# Side-chain changes in a nanobody against a Comamonas Rap1a domain protein

The target is a Rap1a immunity protein domain-containing protein from Comamonas: MKTFISILMLLACGAVAAQPAPKLNERLLRAALEDSLKDADSAKFKNIRYKPSEVGLWKMCGQVNAKNGYGAYSGFERFIGFAIKNQGEPLQYLVLSIGEAAESLCAKDGLN

The starting binder is a nanobody (VHH): EVQLVESGGGLVQAGGSLRLSCVASGINISDSALAWYRQPPGNERDWVATISADKIYYADSVKGRFTVSRDNAKNTLYLQMNSLEPEDTATYYCWDMLEGIWGQGTLVTVSS

Modelled complex:
Amino acid sequence: MKTFISILMLLACGAVAAQPAPKLNERLLRAALEDSLKDADSAKFKNIRYKPSEVGLWKMCGQVNAKNGYGAYSGFERFIGFAIKNQGEPLQYLVLSIGEAAESLCAKDGLN
Amino acid sequence: EVQLVESGGGLVQAGGSLRLSCVASGINISDSALAWYRQPPGNERDWVATISADKIYYADSVKGRFTVSRDNAKNTLYLQMNSLEPEDTATYYCWDMLEGIWGQGTLVTVSS
Repeated sequence: MKTFISILMLLACGAVAAQPAPKLNERLLRAALEDSLKDADSAKFKNIRYKPSEVGLWKMCGQVNAKNGYGAYSGFERFIGFAIKNQGEPLQYLVLSIGEAAESLCAKDGLN
Repeated sequence: EVQLVESGGGLVQAGGSLRLSCVASGINISDSALAWYRQPPGNERDWVATISADKIYYADSVKGRFTVSRDNAKNTLYLQMNSLEPEDTATYYCWDMLEGIWGQGTLVTVSS
């Protein structure tokens, strides 16, 4: 929520909040998942959610479903990661975890 | 109580090298997602690098010059900075990305 509240931001925690998350770039997100998935190019995404953390940084949770080693989709799994956009640099995604740990971490932040 | 304490900053000539340390307590860095951030004088914090499990990510501005590593026995995160440029002048912070805990920072000044 970018609402506002510039004055309230100074009272709440002093963070520069309410920055809009970058538009989802699925190609880059698939690339960030290559080491975690058997077939990252097949990945389908849903329920991508963001929580601002620092300037140019958003905690990211979502669900991913990709073909396994047998070429079959077996269902969506939760993932947690970050979207990072430094000034003057390209967008990057970092994926920290997929599966049970990601479900727990995403639920902790209300992003499930 | 989680604490992160940075050290190793100082004055260095352009082209030189420094190694920063971040000693953690209250967490086990082998199970953490840790980042280096920097804040140039008069500017906002910029992401530098992240280590999570066996994955390491770098900002474009430092790729090839900076290397992140950790020593789990000492619960310590390192940033090896080579080929330093005046634009690398900043206070460098260690940050726990999931717990949201910052260190106090260590100043690096790169002179021409």

The site centres on target strands carrying hydrophobic L57, F82, I84, L94 and L96, with polar S36, E54, N86, E89 and Q92 also involved. The binder meets it with all three CDR loops and part of its framework. Numbering runs sequentially along each chain and follows no antibody scheme. All structures and binding effects here are inferred by computation, and none is measured.

## 1. M to W at position 97

This CDR3 change ranks far lower than the starting design. Binder M97 rests against target F82, while W keeps that contact and also reaches target K59, I80, L96 and L105. Neighbouring binder L98 loses target L96. The large, rigid ring probably fits less well than flexible M, even though it touches more of the target.

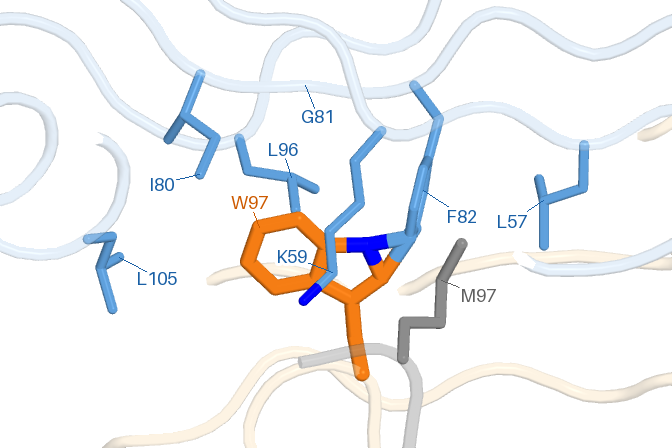
M to W at position 97, with the old side chain gray, the new one orange and target residues, including K59, F82 and L96, blue. In every panel, a dashed line is a polar contact in that particular model; a bond that most other predictions lack is treated as absent in the text.

## 2. T to R at position 50

Placing R at this CDR2 position is predicted to weaken binding greatly. T50 lies against target L94, whereas R meets target I84 and the binder shifts. Framework W47 loses its packing with target I84 and its backbone hydrogen bond to target N86. A long, charged side chain seems hard to accommodate over this hydrophobic surface.

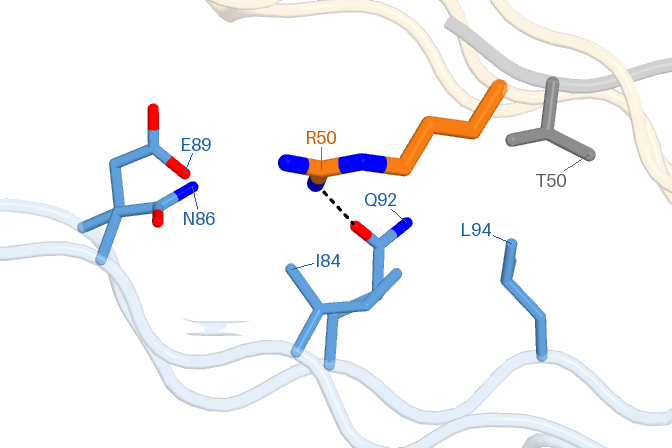
T to R at position 50, with target I84, Q92 and L94.

## 3. M to K at position 97

The K variant ranks far below the starting design. No reliable pose emerges, so its contacts cannot be read. One possible cause is the cost of bringing a charge to where uncharged M meets target F82.

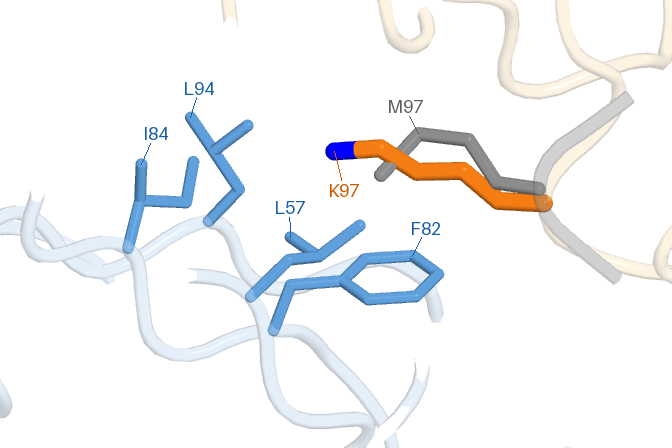
M to K at position 97, with target L57, F82, I84 and L94.

## 4. Y to V at position 57

Predicted binding weakens with V at this CDR2 position. The Y ring covers target L94, but V only grazes target I84, Q92 and L94. Contacts rearrange elsewhere, with binder A33 losing target L96 and binder S52 gaining target L94. Although hydrophobic, V appears too short to replace the ring.

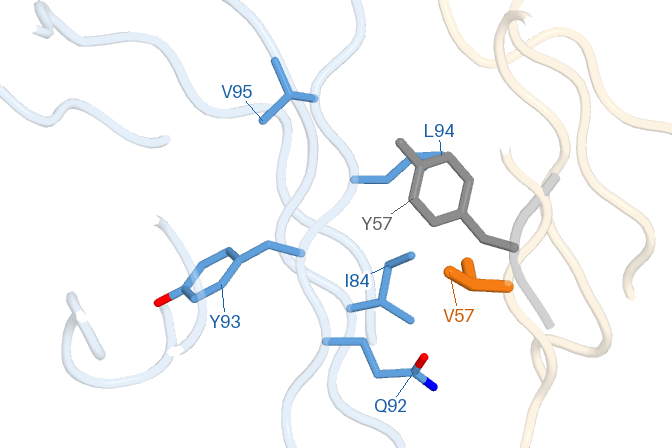
Y to V at position 57, near target I84, Q92 and L94.

## 5. Y to Q at position 58

This variant ranks about level with the starting design. Both residues hydrogen-bond to target Q92 through their backbone. Such a bond needs no particular side chain, which likely explains the tolerance.

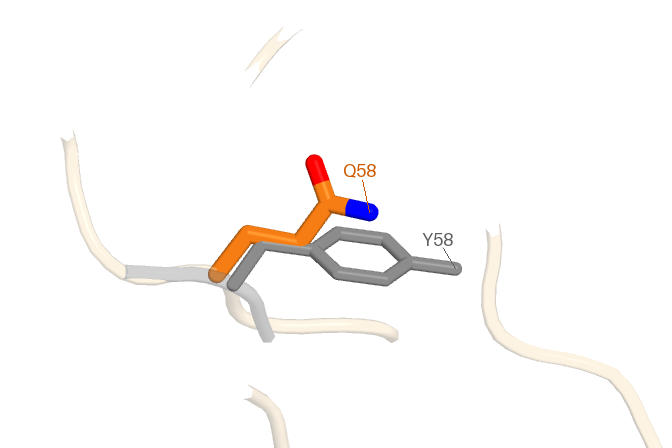
Y to Q at position 58, with no target residue near enough to draw.

## 6. L to Y at position 98

Predicted binding is essentially unchanged by this CDR3 change. L98 contacts target F82 and L96, while Y contacts target L96 and L105. Binder Y57 gains a hydrogen bond to the backbone of target V95, and binder A33 loses target L96. The exchanges appear to balance.

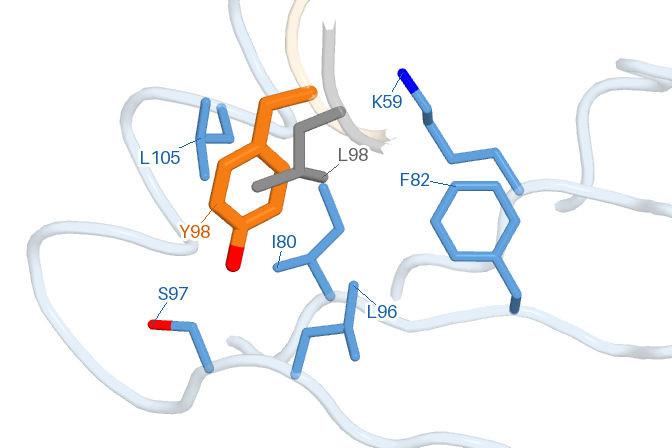
L to Y at position 98, with target F82, L96 and L105.

## 7. E to L at position 99

Removing this CDR3 charge leaves the rank about the same. E99 only brushes target K108, and L finds no lasting partner. The opposite charges apparently contribute little at such a marginal contact.

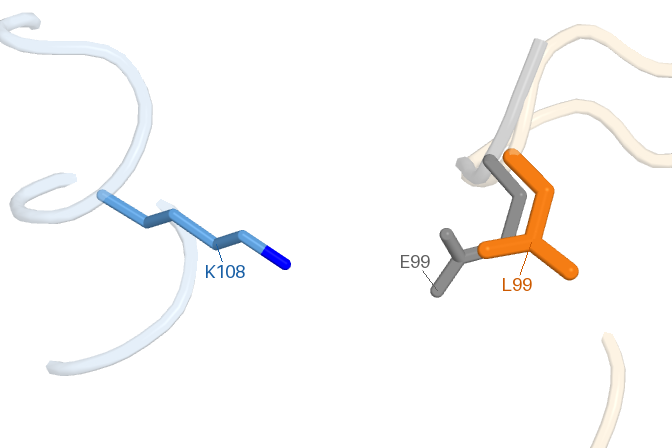
E to L at position 99, beside target K108.

## 8. A to L at position 59

With L here, the design ranks lower. A59 sits lightly beside target N86, E89 and Q92. L presses against target E89, and binder D60 and S61 lose their backbone hydrogen bonds to that residue. The longer side chain may hold the binder backbone away from the target loop.

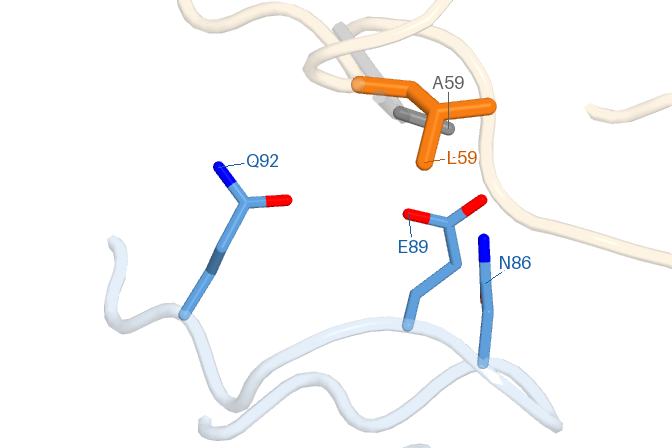
A to L at position 59, with target N86, E89 and Q92.

## 9. Y to R at position 58 and L to P at position 98

Together, these changes are predicted to weaken binding, so the starting design remains the best so far. R58 keeps the backbone bond to target Q92. P98 gives up the packing of L against target F82 and L96, and only skims target K59 and L96. Lost hydrophobic cover or a stiffer CDR3 could be responsible, but neither change is tested alone.

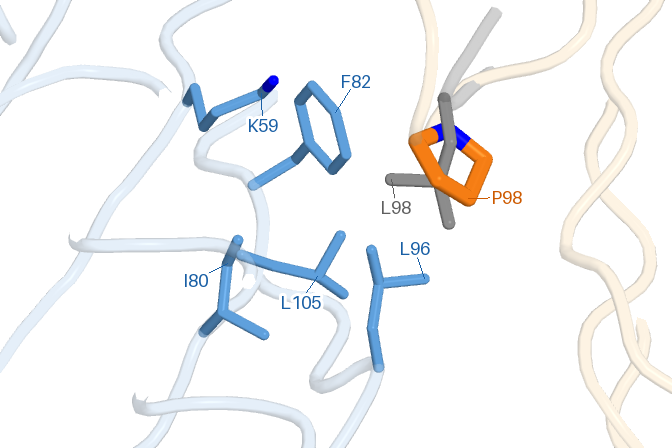
L to P at position 98, with target K59, F82 and L96.

## 10. Y to W at position 57 and A to V at position 59

The pair ranks higher, and both changes are carried forward. Where Y57 meets target L94, W spreads across target L94, V95 and L96. V59, like A, makes only glancing contact with target N86, E89 and Q92. Binder K55 gains a hydrogen bond to the backbone of target V95 and binder D46 meets target N86, while binder Y58 loses its bond to target Q92. Broader cover of the hydrophobic strand is a plausible reason, though the two changes cannot be separated.

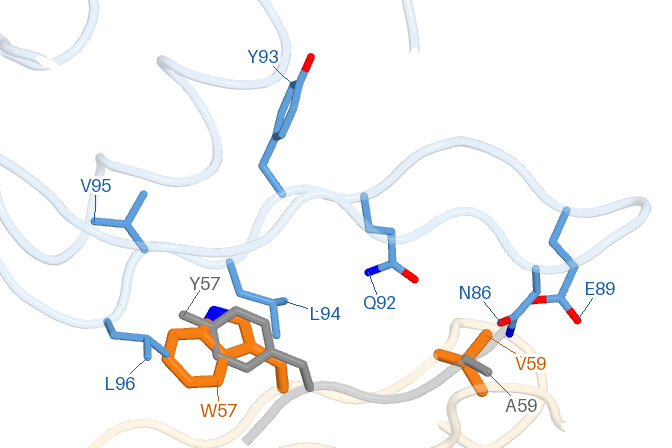
Y to W at position 57 and A to V at position 59, with target E89, Q92, L94, V95 and L96.

## 11. A to V at position 33

This CDR1 change is predicted to strengthen binding and is kept. In the best design so far, A33 hardly reaches target L96, whereas V sits against it. The added methyl groups probably close a small hydrophobic gap, outweighing the contact lost between binder L98 and target F82.

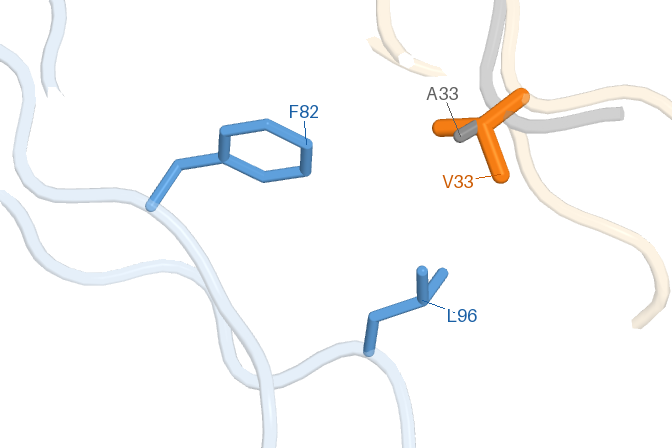
A to V at position 33, with target F82 and L96.

## 12. W to F at position 95

The F variant ranks higher and becomes the best design so far. Just before the change, W95 in CDR3 leans on target E54, while F contacts both target E54 and L57. The smaller ring may settle more easily into this part of the interface.

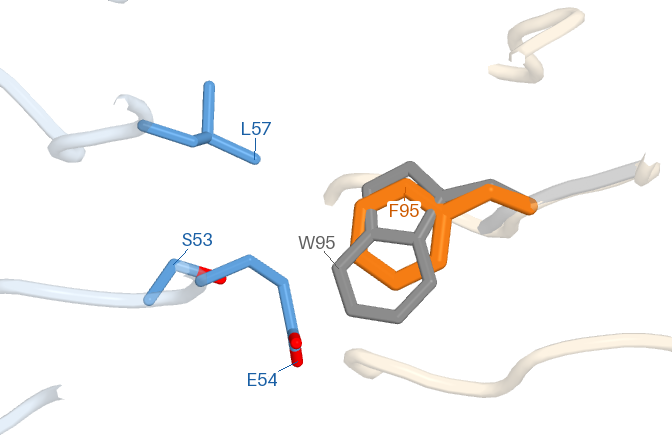
W to F at position 95, with the old binder laid onto the new pose, near target S53, E54 and L57.

## 13. K to R at position 55

The rank hardly moves, and K stays. In CDR2, K55 hydrogen-bonds to target S36 and the backbone of target V95. R instead forms a salt bridge with target D35. One polar arrangement seems about as useful as the other.

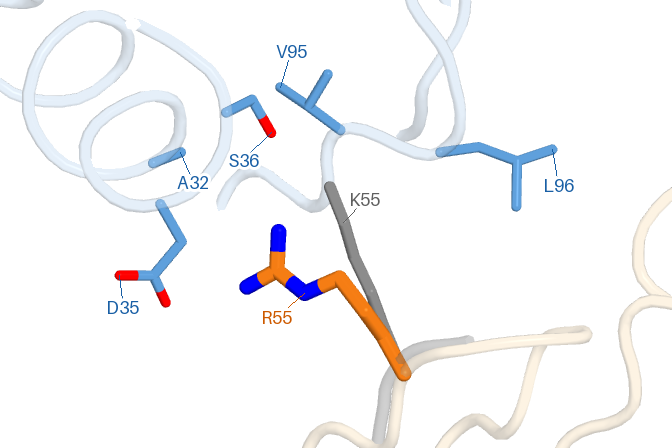
K to R at position 55, with target D35, S36 and V95.

## 14. F to V at position 95

Predicted binding holds about steady, and F is retained. V lacks the contacts of F with target E54 and L57, and binder W102 loses its hydrogen bond to target E54. Meanwhile, binder R45 forms a salt bridge with target E54, and binder L98 meets target F82 and L96. These gains may compensate. The result also suggests that F's advantage over W owes something to reduced bulk.

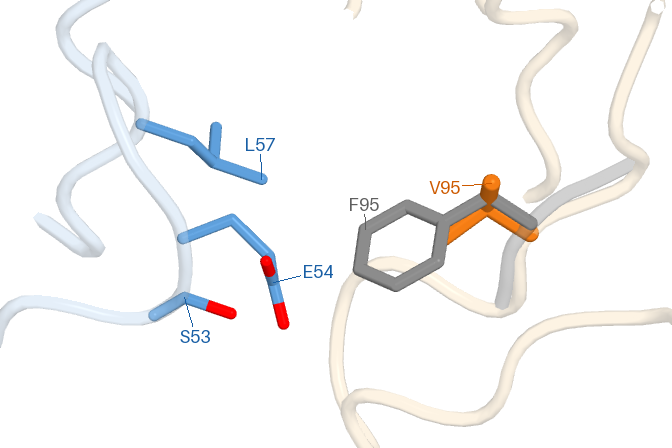
F to V at position 95, with target S53, E54 and L57.

## 15. S to I at position 52

This CDR2 variant ranks lower than the best design so far. S52 is barely within reach of target L96. I packs against it, but binder K55 loses its hydrogen bonds to target S36 and the V95 backbone. The new hydrophobic contact apparently fails to repay the polar ones lost nearby.

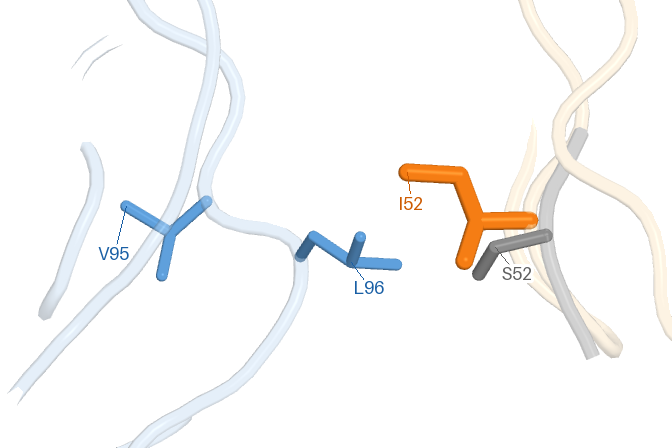
S to I at position 52, with target V95 and L96.

## 16. F to L at position 95 and M to K at position 97

The combination is predicted to weaken binding. L95 keeps only a faint contact with target L57, where F packs against target E54 and L57. K97 lies against target L57 and F82, as M does, but brings a charge to these nonpolar groups. That is the likelier cause, given variant 3 and the tolerance for V at position 95, although L is not tested alone.

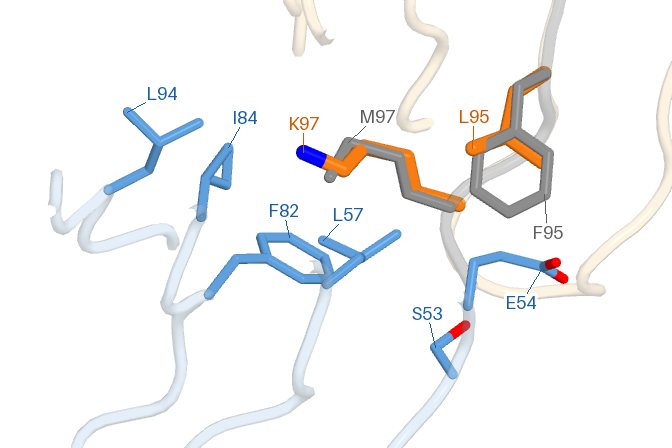
F to L at position 95 and M to K at position 97, with target E54, L57 and F82.

## 17. G to P at position 100

P at this CDR3 position makes no clear difference to the rank, and G stays. G100 has no persistent target contact, and P just grazes target S53 and E54. The loop seems to accept the restricted backbone without benefiting from it.

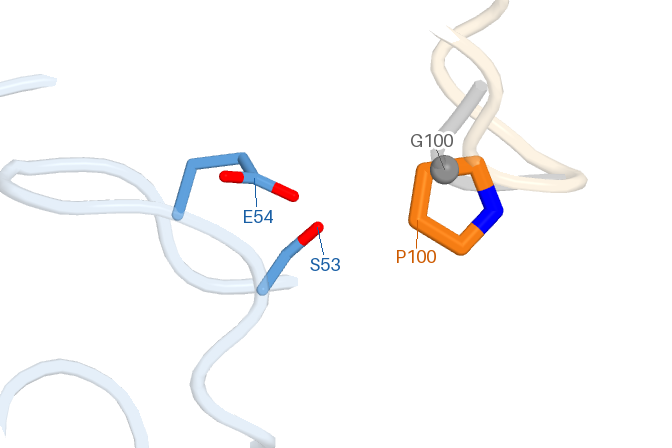
G to P at position 100, near target S53 and E54.

## 18. V to F at position 33 and M to Y at position 97

This variant ranks far lower. The partners are unchanged: target L96 for position 33, and target L57 and F82 for position 97. However, binder K55 loses its hydrogen bond to the backbone of target V95, and the backbone of binder L98 loses its bond to target K59. The rings may crowd the interface, but their separate effects are unknown.

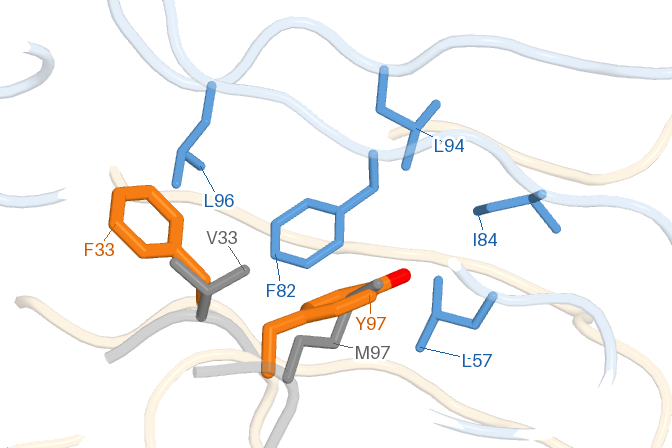
V to F at position 33 and M to Y at position 97, with target L57, F82 and L96.

## 19. K to Y at position 55

Predicted binding is about the same, and the change is not kept. Y preserves the hydrogen bond to target S36 but lacks the one K makes to the backbone of target V95. A positive charge therefore seems unnecessary here.

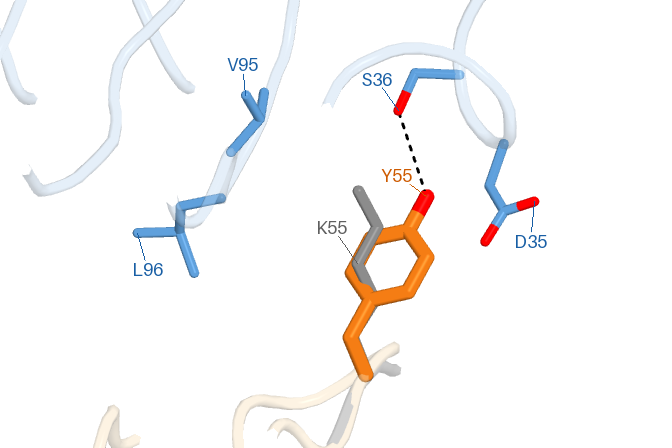
K to Y at position 55, with target D35, S36 and V95.

## The overall best design

The best design is variant 12, which ranks far higher than the start and has a confidently predicted interface. It carries A to V at position 33, Y to W at position 57, A to V at position 59 and W to F at position 95.

Final sequence: EVQLVESGGGLVQAGGSLRLSCVASGINISDSVLAWYRQPPGNERDWVATISADKIWYVDSVKGRFTVSRDNAKNTLYLQMNSLEPEDTATYYCFDMLEGIWGQGTLVTVSS

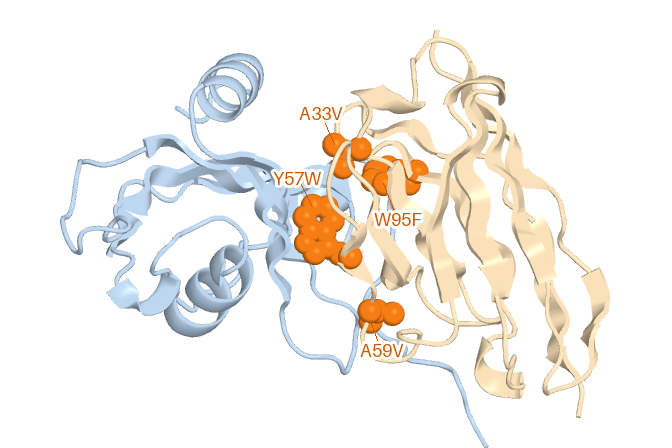
The whole final complex, with the target pale blue, the binder pale orange and side chains that differ from the start as orange spheres.

## What this target wants from a binder

The predictions favor closely sized nonpolar side chains over the target's hydrophobic strands. Binder V33 covers target L96, binder M97 covers target L57 and F82, and binder W47, T50 and W57 gather around target L94. Position 33 does better with V than A, and position 97 does best with flexible, uncharged M. Position 57 appears to need an aromatic ring, with W favored in combination with V59. At position 95, F outranks W, and V does about as well as F.

Around this core, the predictions favor keeping polar links: binder K55 to target S36 and V95, binder W102 to target E54, and the backbones of binder W47 and L98 to target N86 and K59, respectively. Position 55 accepts K, R or Y, each of which finds a polar partner. The single changes at binder positions 58, 98, 99 and 100 make little difference.

The changes to avoid are those that bring charge into the core, as with R50 or K97, shorten position 57 to V, or add poorly fitting bulk, as with W97, I52, L59 or F33 combined with Y97. In these models, extra contact is often not worth the neighbouring interactions it displaces.